User: The target is a cyclase from an unclassified Actinomycetospora, possibly just one domain of it.

Target sequence: MARLLIEHRVADYERWLQAFDSDLNADGTDGDEFRRKLGVRRYHVMRGADDPNLVLIDMEYDSPQQAEAHLDTMRGIWGQVEGKVIFGPQGRVVETTREREL

Starting minibinder sequence: EREREREREREREELEEIMKALMTPAGFKRELKKGKRRQKRMIRRLRRQVAEDPGNEKARKKLERVEGMSPEEFLLAKNGLLA

Co-folded model of the target and the binder:
């Protein structure tokens, strides 16, 4: 199981989140349907506790290949939109090596 | 069965083509032009819905949201690629 960690800033968190959720397709397809097609099983969207326009996203995939393919695509897209839609985007594929519930 | 599987394959292929186009400056510019037209059409449709039923809160909220999007934001959001 692999994860893609994404970090960037936005101008307005609530507006960004609404766009991220996406309900802009007439056939009812939303952002989650697209994420599912890319191999995402689960994700968390988080914001900075002391910086509400700092966004972190943790996306979980069945395979590292899916996570890497998604990241490659996002890096290409980020080159087109940085400074316009999001600011300072970074991403990396990681794996969980320890998990505990306390 | 087979017809549904072929449709899902076409949908994946279409998404992959859009993603590939968006990764280059020329492809992004081309898709952005298409997205601008779609955004304008959606705004007109939503304005009509709100005018015909002012109590339609769902349409009013969606209109406000879509009108507030930049064309780039709309393009990425519509294709599930905003992250």
């Amino acid at each position: 199981m692999a994860r893609l960690l994404i970090e960037h800033r936005v101008a307005d968190y609530e507006r960004w989140l609404q766009a991220f959720d996406s309900d802009l397709n007439a056939d009812g397809t939303d952002g989650d349907e697209f994420r599912r097609k890319l191999g995402v099983r689960r994700y968390h969207v988080m914001r900075g506790a002391d910086d509400p326009n700092l966004v972190l996203i943790d996306m979980e995939y069945d395979s590292p290949q899916q996570a890497e393919a998604h990241l490659d695509t996002m890096r290409g897209i980020w080159g087109q939109v940085e400074g316009k839609v999001i600011f300072g985007p970074q991403g990396r594929v990681v794996e969980t090596t320890r998990e505990r519930e306390l | 069965e087979r017809e549904r599987e072929r449709e899902r394959e076409r949908e994946r292929e279409e998404l992959e083509e859009i993603m590939k186009a968006l990764m280059t400056p020329a492809g992004f510019k081309r898709e952005l032009k298409k997205g601008k037209r779609r955004q304008k059409r959606m705004i007109r449709r939503l304005r009509r819905q709100v005018a015909e039923d002012p109590g339609n809160e769902k349409a009013r909220k969606k209109l406000e949201r879509v009108e507030g999007m930049s064309p780039e934001e709309f393009l990425l959001a519509k294709n599930g690629l905003l992250a």

Advisor: The structures and binding changes described here are all computed predictions, not observations.

User: Is predicted binding diminished with phenylalanine in place of the binder's Leu81?

Advisor: Yes, it is predicted to weaken. In the binder's tail loop, leucine rests against the target's Ile77. The ring keeps that contact and reaches Phe34, but elsewhere a salt bridge and a hydrogen bond disappear. The extra bulk may unsettle the fit. The starting sequence remains the working design.

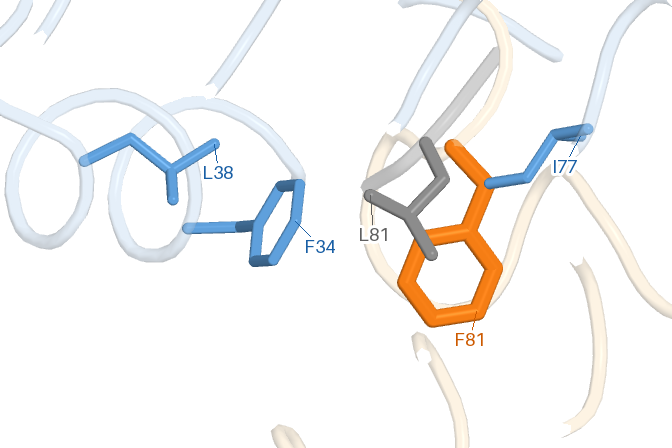
Phenylalanine (orange) in place of Leu81 (gray), with the target's Phe34, Leu38 and Ile77 in blue. The close-ups each come from a single predicted structure, whose polar contacts are dashed; a bond that most other predictions lack is treated as absent in the text.

User: Do glutamine in place of Pro25, serine in place of Arg65 and leucine in place of Lys78 together tend to improve or spoil modelled binding?

Advisor: They seem to do neither. Gln25, like the proline, only grazes the target's Gln80. Ser65 gives up a salt bridge to the target's Asp23. Leu78 loses lysine's side-chain hydrogen bonds but stays against the target's Leu24. These polar links may be dispensable, or the effects may cancel. None of the swaps is kept.

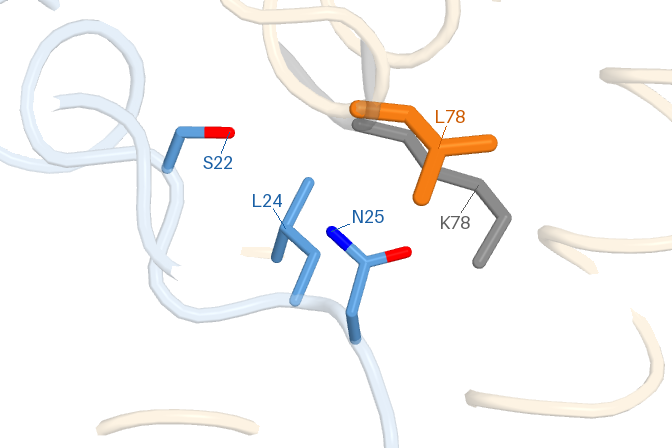
Leucine in place of Lys78, with the target's Ser22, Leu24 and Asn25.

User: Is histidine in place of Asn79 likely to be harmful?

Advisor: No, it is predicted to be neutral. On the binder's fourth helix, histidine lies against the target's Phe34, which asparagine only skims. The closer contact apparently adds little, and Asn79 stays.

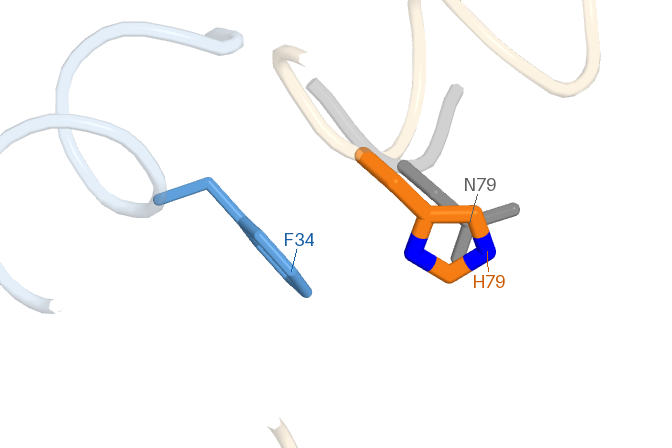
Histidine in place of Asn79, with the target's Phe34.

User: Is the binder improved by serine in place of Gly68?

Advisor: It appears not; predicted binding is about the same. This residue ends the third helix and hydrogen-bonds to the target's Arg15 through its backbone, which serine does equally well. Gly68 stays.

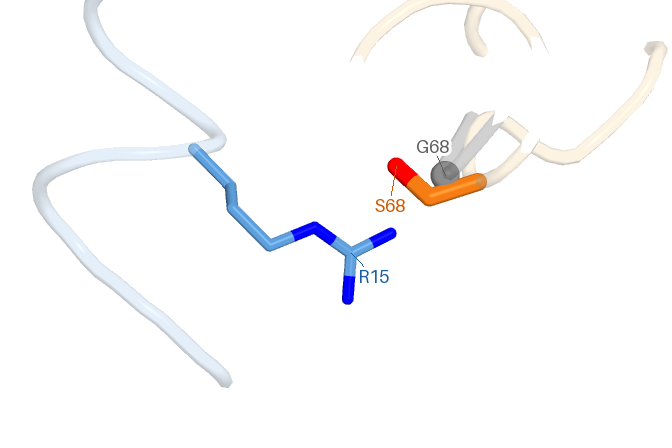
Serine in place of Gly68, with the target's Arg15.

User: Should I expect lysine in place of Met19 to boost binding?

Advisor: Yes, a boost is predicted. From the first helix, methionine touches the target's Leu38 and Thr73, while lysine touches only Thr73. Elsewhere, the binder's Leu82 reaches the target's Phe20 and its Ala83 backbone bonds to the target's Arg35, though other contacts go. Removing methionine may let the tail settle better. Lys19 joins the working design.

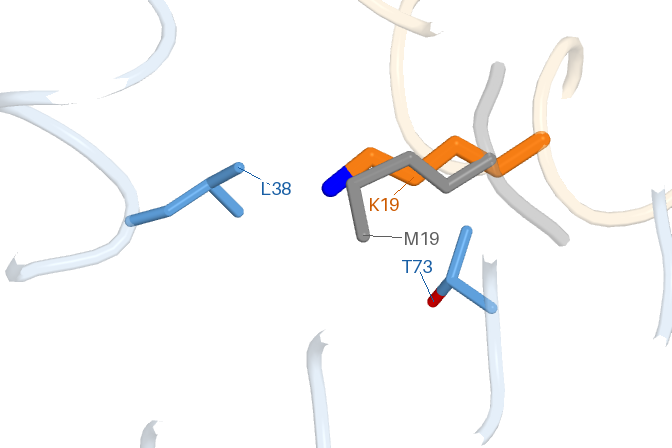
Lysine in place of Met19, with the target's Leu38 and Thr73.

User: Is predicted binding diminished with glutamine in place of Met23?

Advisor: No, it is predicted to be undiminished. At the end of the first helix, glutamine keeps methionine's contact with the target's Gly76 but loses Thr73. A nonpolar side chain seems optional here. With no gain, Met23 stays.

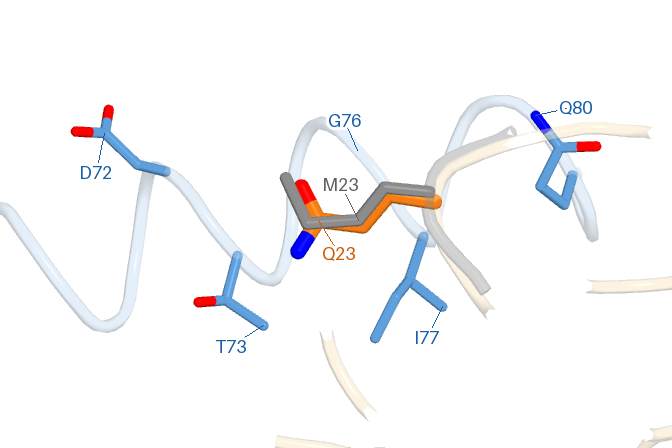
Glutamine in place of Met23, with the target's Thr73, Gly76 and Gln80.

User: Does phenylalanine in place of Gly80 tend to improve or spoil modelled binding?

Advisor: It tends to spoil it. Glycine, in the tail loop, just brushes the target's Phe34, whereas the ring spreads across Asn25, Thr29, Asp30, Gly31 and Phe34. However, the binder's Leu76 leaves the target's Ile77, and its Glu11 nears the target's like-charged Asp27. The loop may need glycine's small size or flexibility, and Gly80 stays.

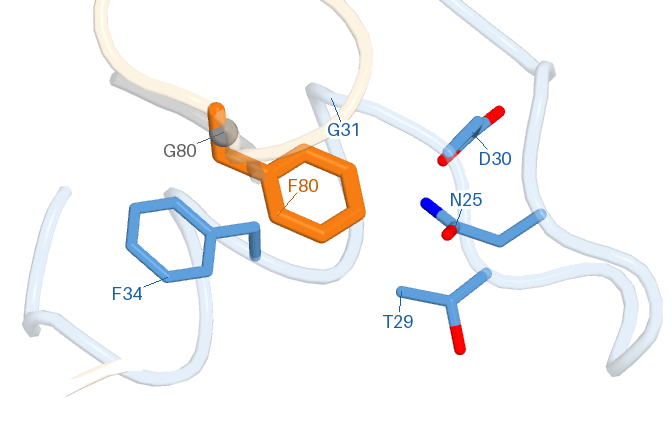
Phenylalanine in place of Gly80, with the target's Asn25, Thr29, Asp30, Gly31 and Phe34.

User: Is leucine in place of Lys78, on its own, likely to be harmful?

Advisor: No, the prediction is neutral. This fourth-helix position trades a side-chain hydrogen bond to the target's Asn25 for nonpolar contact with Leu24, while its backbone bond to Asn25 survives. The exchange looks even, so Lys78 stays.

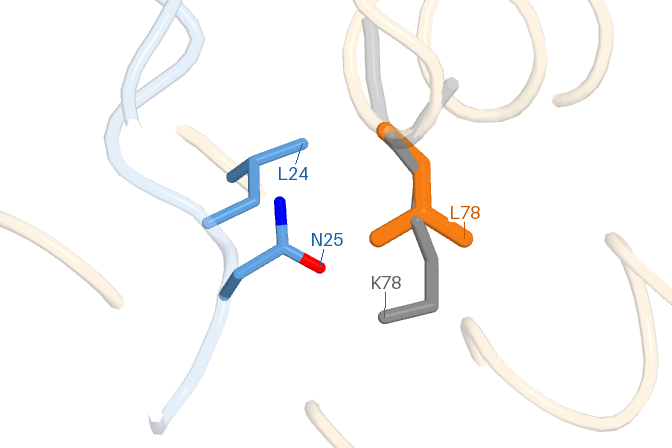
Leucine in place of Lys78, with the target's Leu24 and Asn25.

User: Is the binder improved by threonine in place of Arg8, methionine in place of Glu73 and leucine in place of Lys78?

Advisor: It appears so; predicted binding strengthens. Position 8 has no lasting target contact either way, and Leu78 makes the same trade as before. On the fourth helix, Glu73 bridges to the target's Arg15 and touches Val85, whereas methionine lies against Trp16 and Ala19. Since Leu78 alone is neutral, covering that nonpolar patch is a plausible explanation, but Met73 is not tested separately. All three swaps enter the working design.

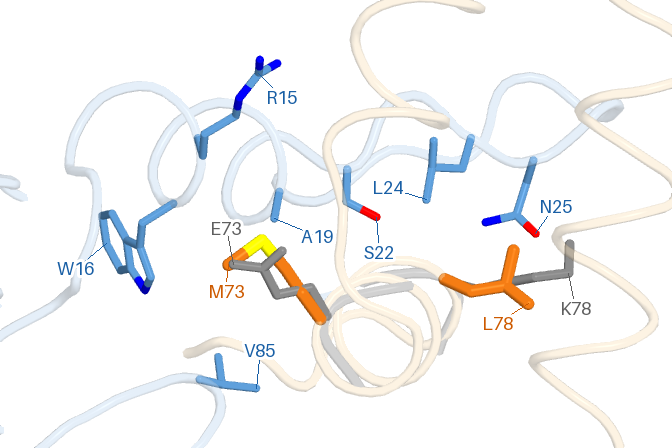
Leucine in place of Lys78 and methionine in place of Glu73, with the target's Arg15, Trp16, Ala19, Leu24 and Asn25.

User: Should I expect serine in place of Lys19 to boost binding?

Advisor: No, expect little change. Serine only skims the target's Thr73 and Ile77, where lysine rests on Thr73. This suggests the earlier predicted gain owes more to losing methionine than to lysine's charge. Lys19 stays.

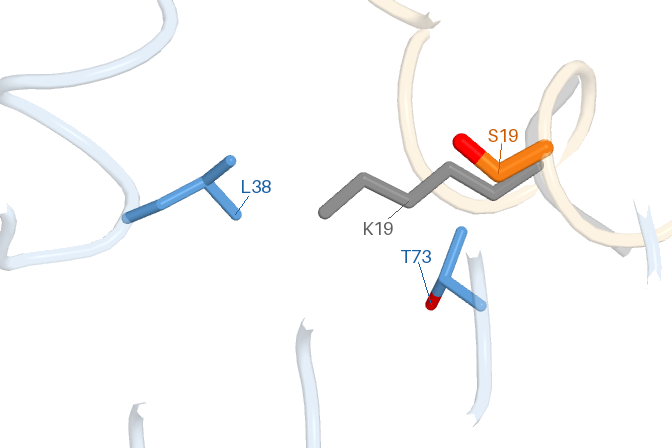
Serine in place of Lys19, with the target's Leu38 and Thr73.

User: Is predicted binding diminished with asparagine in place of Thr24?

Advisor: No, it is predicted to hold steady. In the loop after the first helix, both small polar residues merely graze the target's Gln80, so little seems to depend on the choice. Thr24 stays.

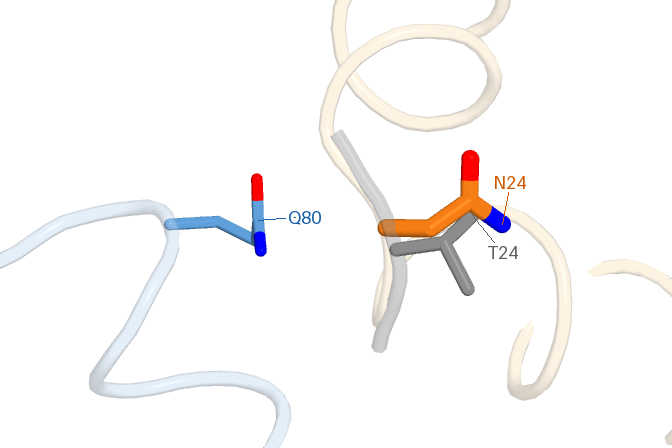
Asparagine in place of Thr24, with the target's Gln80.

User: Does lysine in place of Leu82 tend to improve or spoil modelled binding?

Advisor: It spoils it badly in the prediction. Leucine, in the tail, nestles against the target's Trp16, Ala19 and Phe20. Lysine loses Trp16, and the binder's Leu76 and Leu78 also shed contacts. A charge is probably costly in such nonpolar surroundings. Leu82 stays.

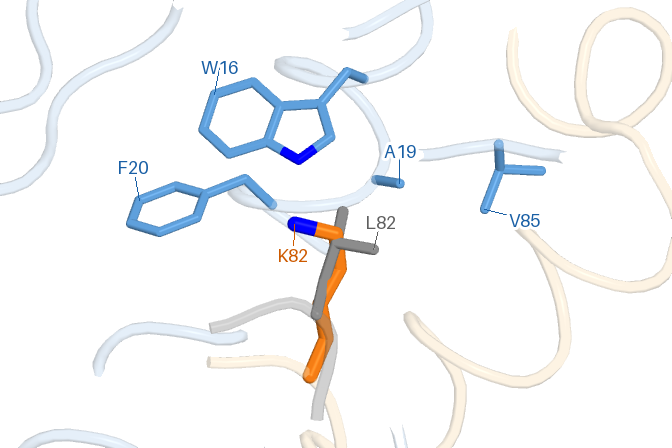
Lysine in place of Leu82, with the target's Trp16, Ala19, Phe20 and Val85.

User: Are aspartate in place of Pro25, tryptophan in place of Leu78 and arginine in place of Ala83 likely to be harmful together?

Advisor: Yes, they are predicted to be very harmful. Asp25 hydrogen-bonds to the target's Gln80, which proline rests against. Trp78 spreads over the target's Leu24, Asn25 and Ala26 but loses the backbone bond to Asn25. At the binder's tip, arginine leaves alanine's place by the target's Phe20 for Ile6, Met59, His70 and Met74, close to the like-charged Arg35. That charge looks poorly placed, but no swap can be singled out. All are dropped.

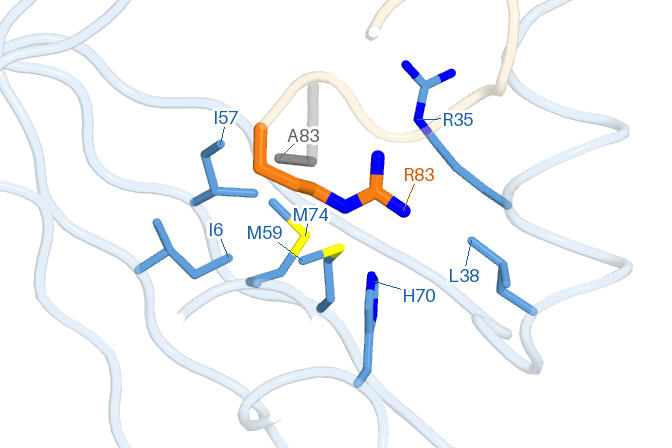
Arginine in place of Ala83, with the target's Ile6, Arg35, Met59, His70 and Met74.

User: Is the binder improved by methionine in place of Leu15, methionine in place of Leu76 and asparagine in place of Ala77?

Advisor: It appears not; predicted binding worsens sharply. The methionines keep the leucines' target partners, Phe34 for position 15, and Ile77 and Val81 for position 76. Asn77 keeps alanine's contacts with the target's Ala19 and Ser22 and adds Gln18 and Leu24. Meanwhile, the binder's Leu82 loses the target's Trp16. Crowding under the fourth helix is possible, though the cause is not isolated. None is kept.

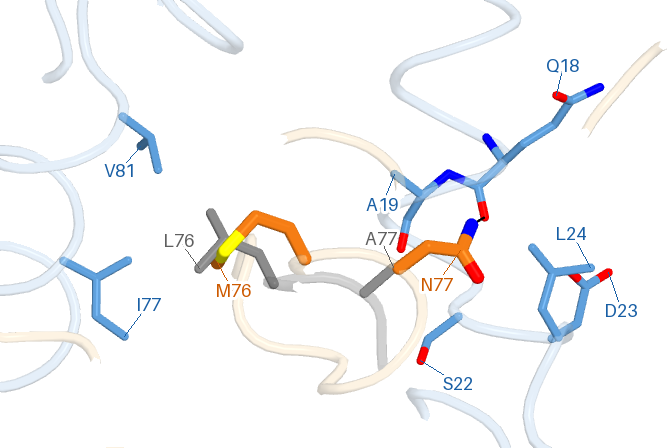
Asparagine in place of Ala77 and methionine in place of Leu76, with the target's Gln18, Ala19, Ser22, Leu24, Ile77 and Val81.

User: Should I expect phenylalanine in place of Leu15 to boost binding?

Advisor: Yes, a boost is expected. In the working design, this first-helix leucine reaches only the target's Phe34. The ring also covers Lys37 and Leu38, and the binder's second helix gains contacts with the target's Leu24 and Asn25, although some backbone hydrogen bonds go. A broad aromatic side chain seems to fill this largely nonpolar surface better. Phe15 is carried forward.

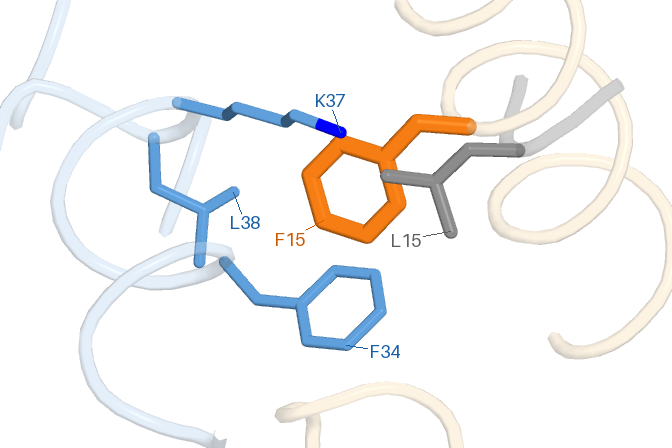
Phenylalanine in place of Leu15, with the target's Phe34, Lys37 and Leu38.

User: With Phe15 present, is predicted binding diminished by glutamine in place of Met23?

Advisor: No, it is again predicted to be undiminished. Both residues touch the target's Thr73 and Gly76 and make a backbone hydrogen bond to Gln80. Their similar length may be enough. Met23 stays.

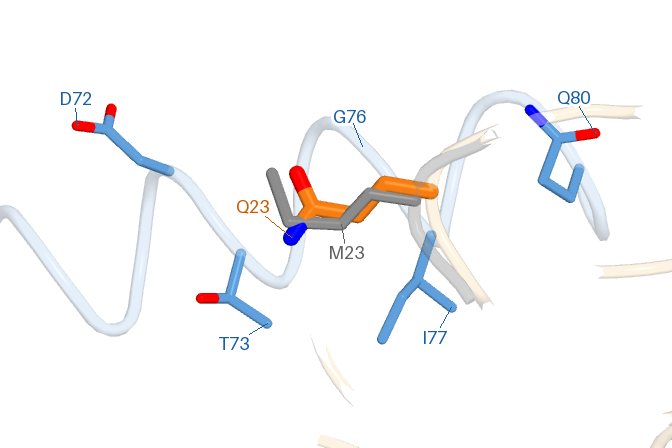
Glutamine in place of Met23, with the target's Thr73, Gly76, Ile77 and Gln80.

User: Do tyrosine in place of Glu72, leucine in place of Phe74 and phenylalanine in place of Leu82 tend to improve or spoil modelled binding?

Advisor: Together they tend to spoil it. Tyr72 keeps glutamate's contact with the target's Lys84, but Leu74 hardly reaches the target's Leu24, which the ring covers. Phe82 trades the target's Phe20 for Val85, and the binder's Ala83 loses Phe20 too. Either loosened patch could be responsible. The swaps are dropped.

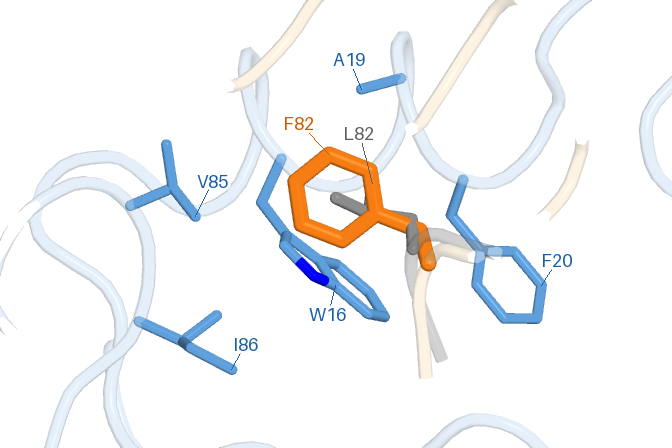
Phenylalanine in place of Leu82, with the target's Trp16, Ala19, Phe20 and Val85.

User: Are methionine in place of Arg65, tyrosine in place of Gly68 and glutamine in place of Leu82 likely to be harmful?

Advisor: Yes, the set is predicted to be harmful. Met65 loses the salt bridge to the target's Asp23, and Tyr68 leans on the target's Arg15 without glycine's backbone bond. Gln82 keeps leucine's partners but puts a polar amide among them. That echoes lysine at this position, though the three effects cannot be separated. None is kept.

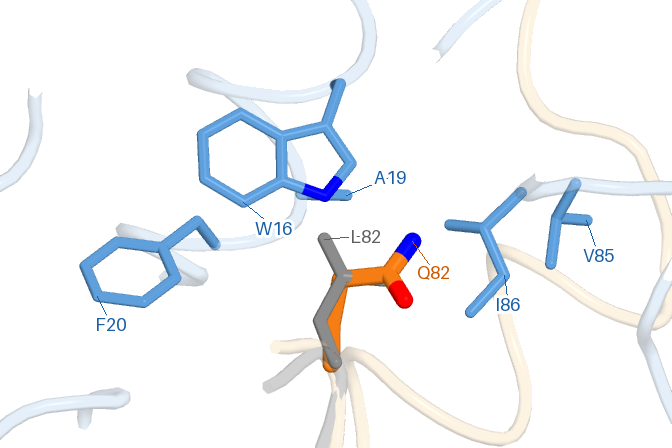
Glutamine in place of Leu82, with the target's Trp16, Ala19 and Phe20.

User: Is the binder improved by lysine in place of Arg65?

Advisor: It appears not; predicted binding hardly changes. From the third helix, lysine still touches the target's Gln18 but makes no salt bridge to Asp23, which suggests that the bridge contributes little. Arg65 stays.

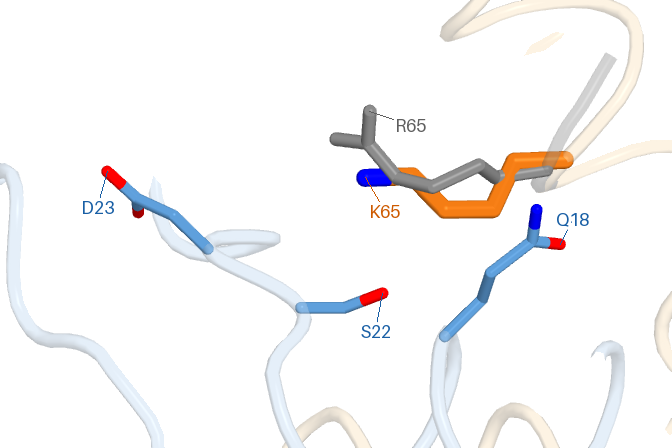
Lysine in place of Arg65, with the target's Gln18, Ser22 and Asp23.

User: Which design comes out best overall?

Advisor: The working design with Thr8, Phe15, Lys19, Met73 and Leu78. It is predicted to bind far better than the start, with a confidently modelled interface.

Its sequence: ERERERETEREREEFEEIKKALMTPAGFKRELKKGKRRQKRMIRRLRRQVAEDPGNEKARKKLERVEGMSPEMFLLALNGLLA

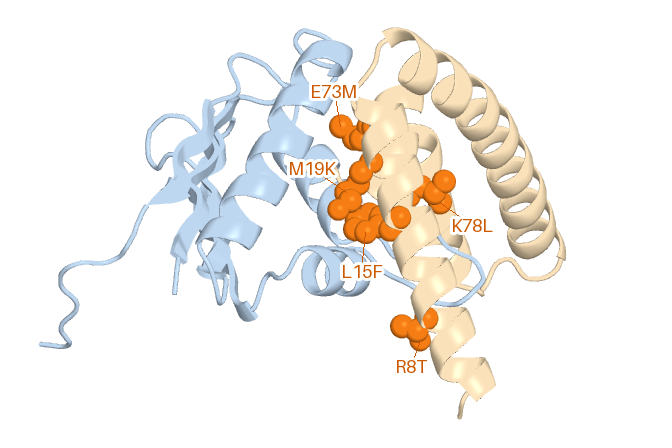
The whole final complex, with the target pale blue, the binder pale orange and the side chains that differ from the start as orange spheres.

User: What does this target want from a binder?

Advisor: The predictions favor well-fitted nonpolar side chains. The best evidence is for leucine at binder position 82, against the target's Trp16, Ala19 and Phe20, and phenylalanine at 15, across the target's Phe34, Lys37 and Leu38. At 19, a polar residue is favored over methionine.

Met73 beside the target's Ala19, and Phe74 and Leu78 around its Leu24, fit the nonpolar pattern, though none shows a benefit alone. The binder's Leu22, Phe28, Leu76 and Leu81 cover the target helix bearing Ile77 and Val81. Binder positions 23, 24, 65, 68 and 79 tolerate the modest swaps tried, and the salt bridge from 65 seems optional.

The predictions argue against a positive charge at 82 and bulky rings at 80 or 81. Less certainly, they argue against enlarging Ala77 or Ala83 or shrinking Phe74. Several steps add contacts yet weaken predicted binding, so fit appears to matter more than the amount of surface touched.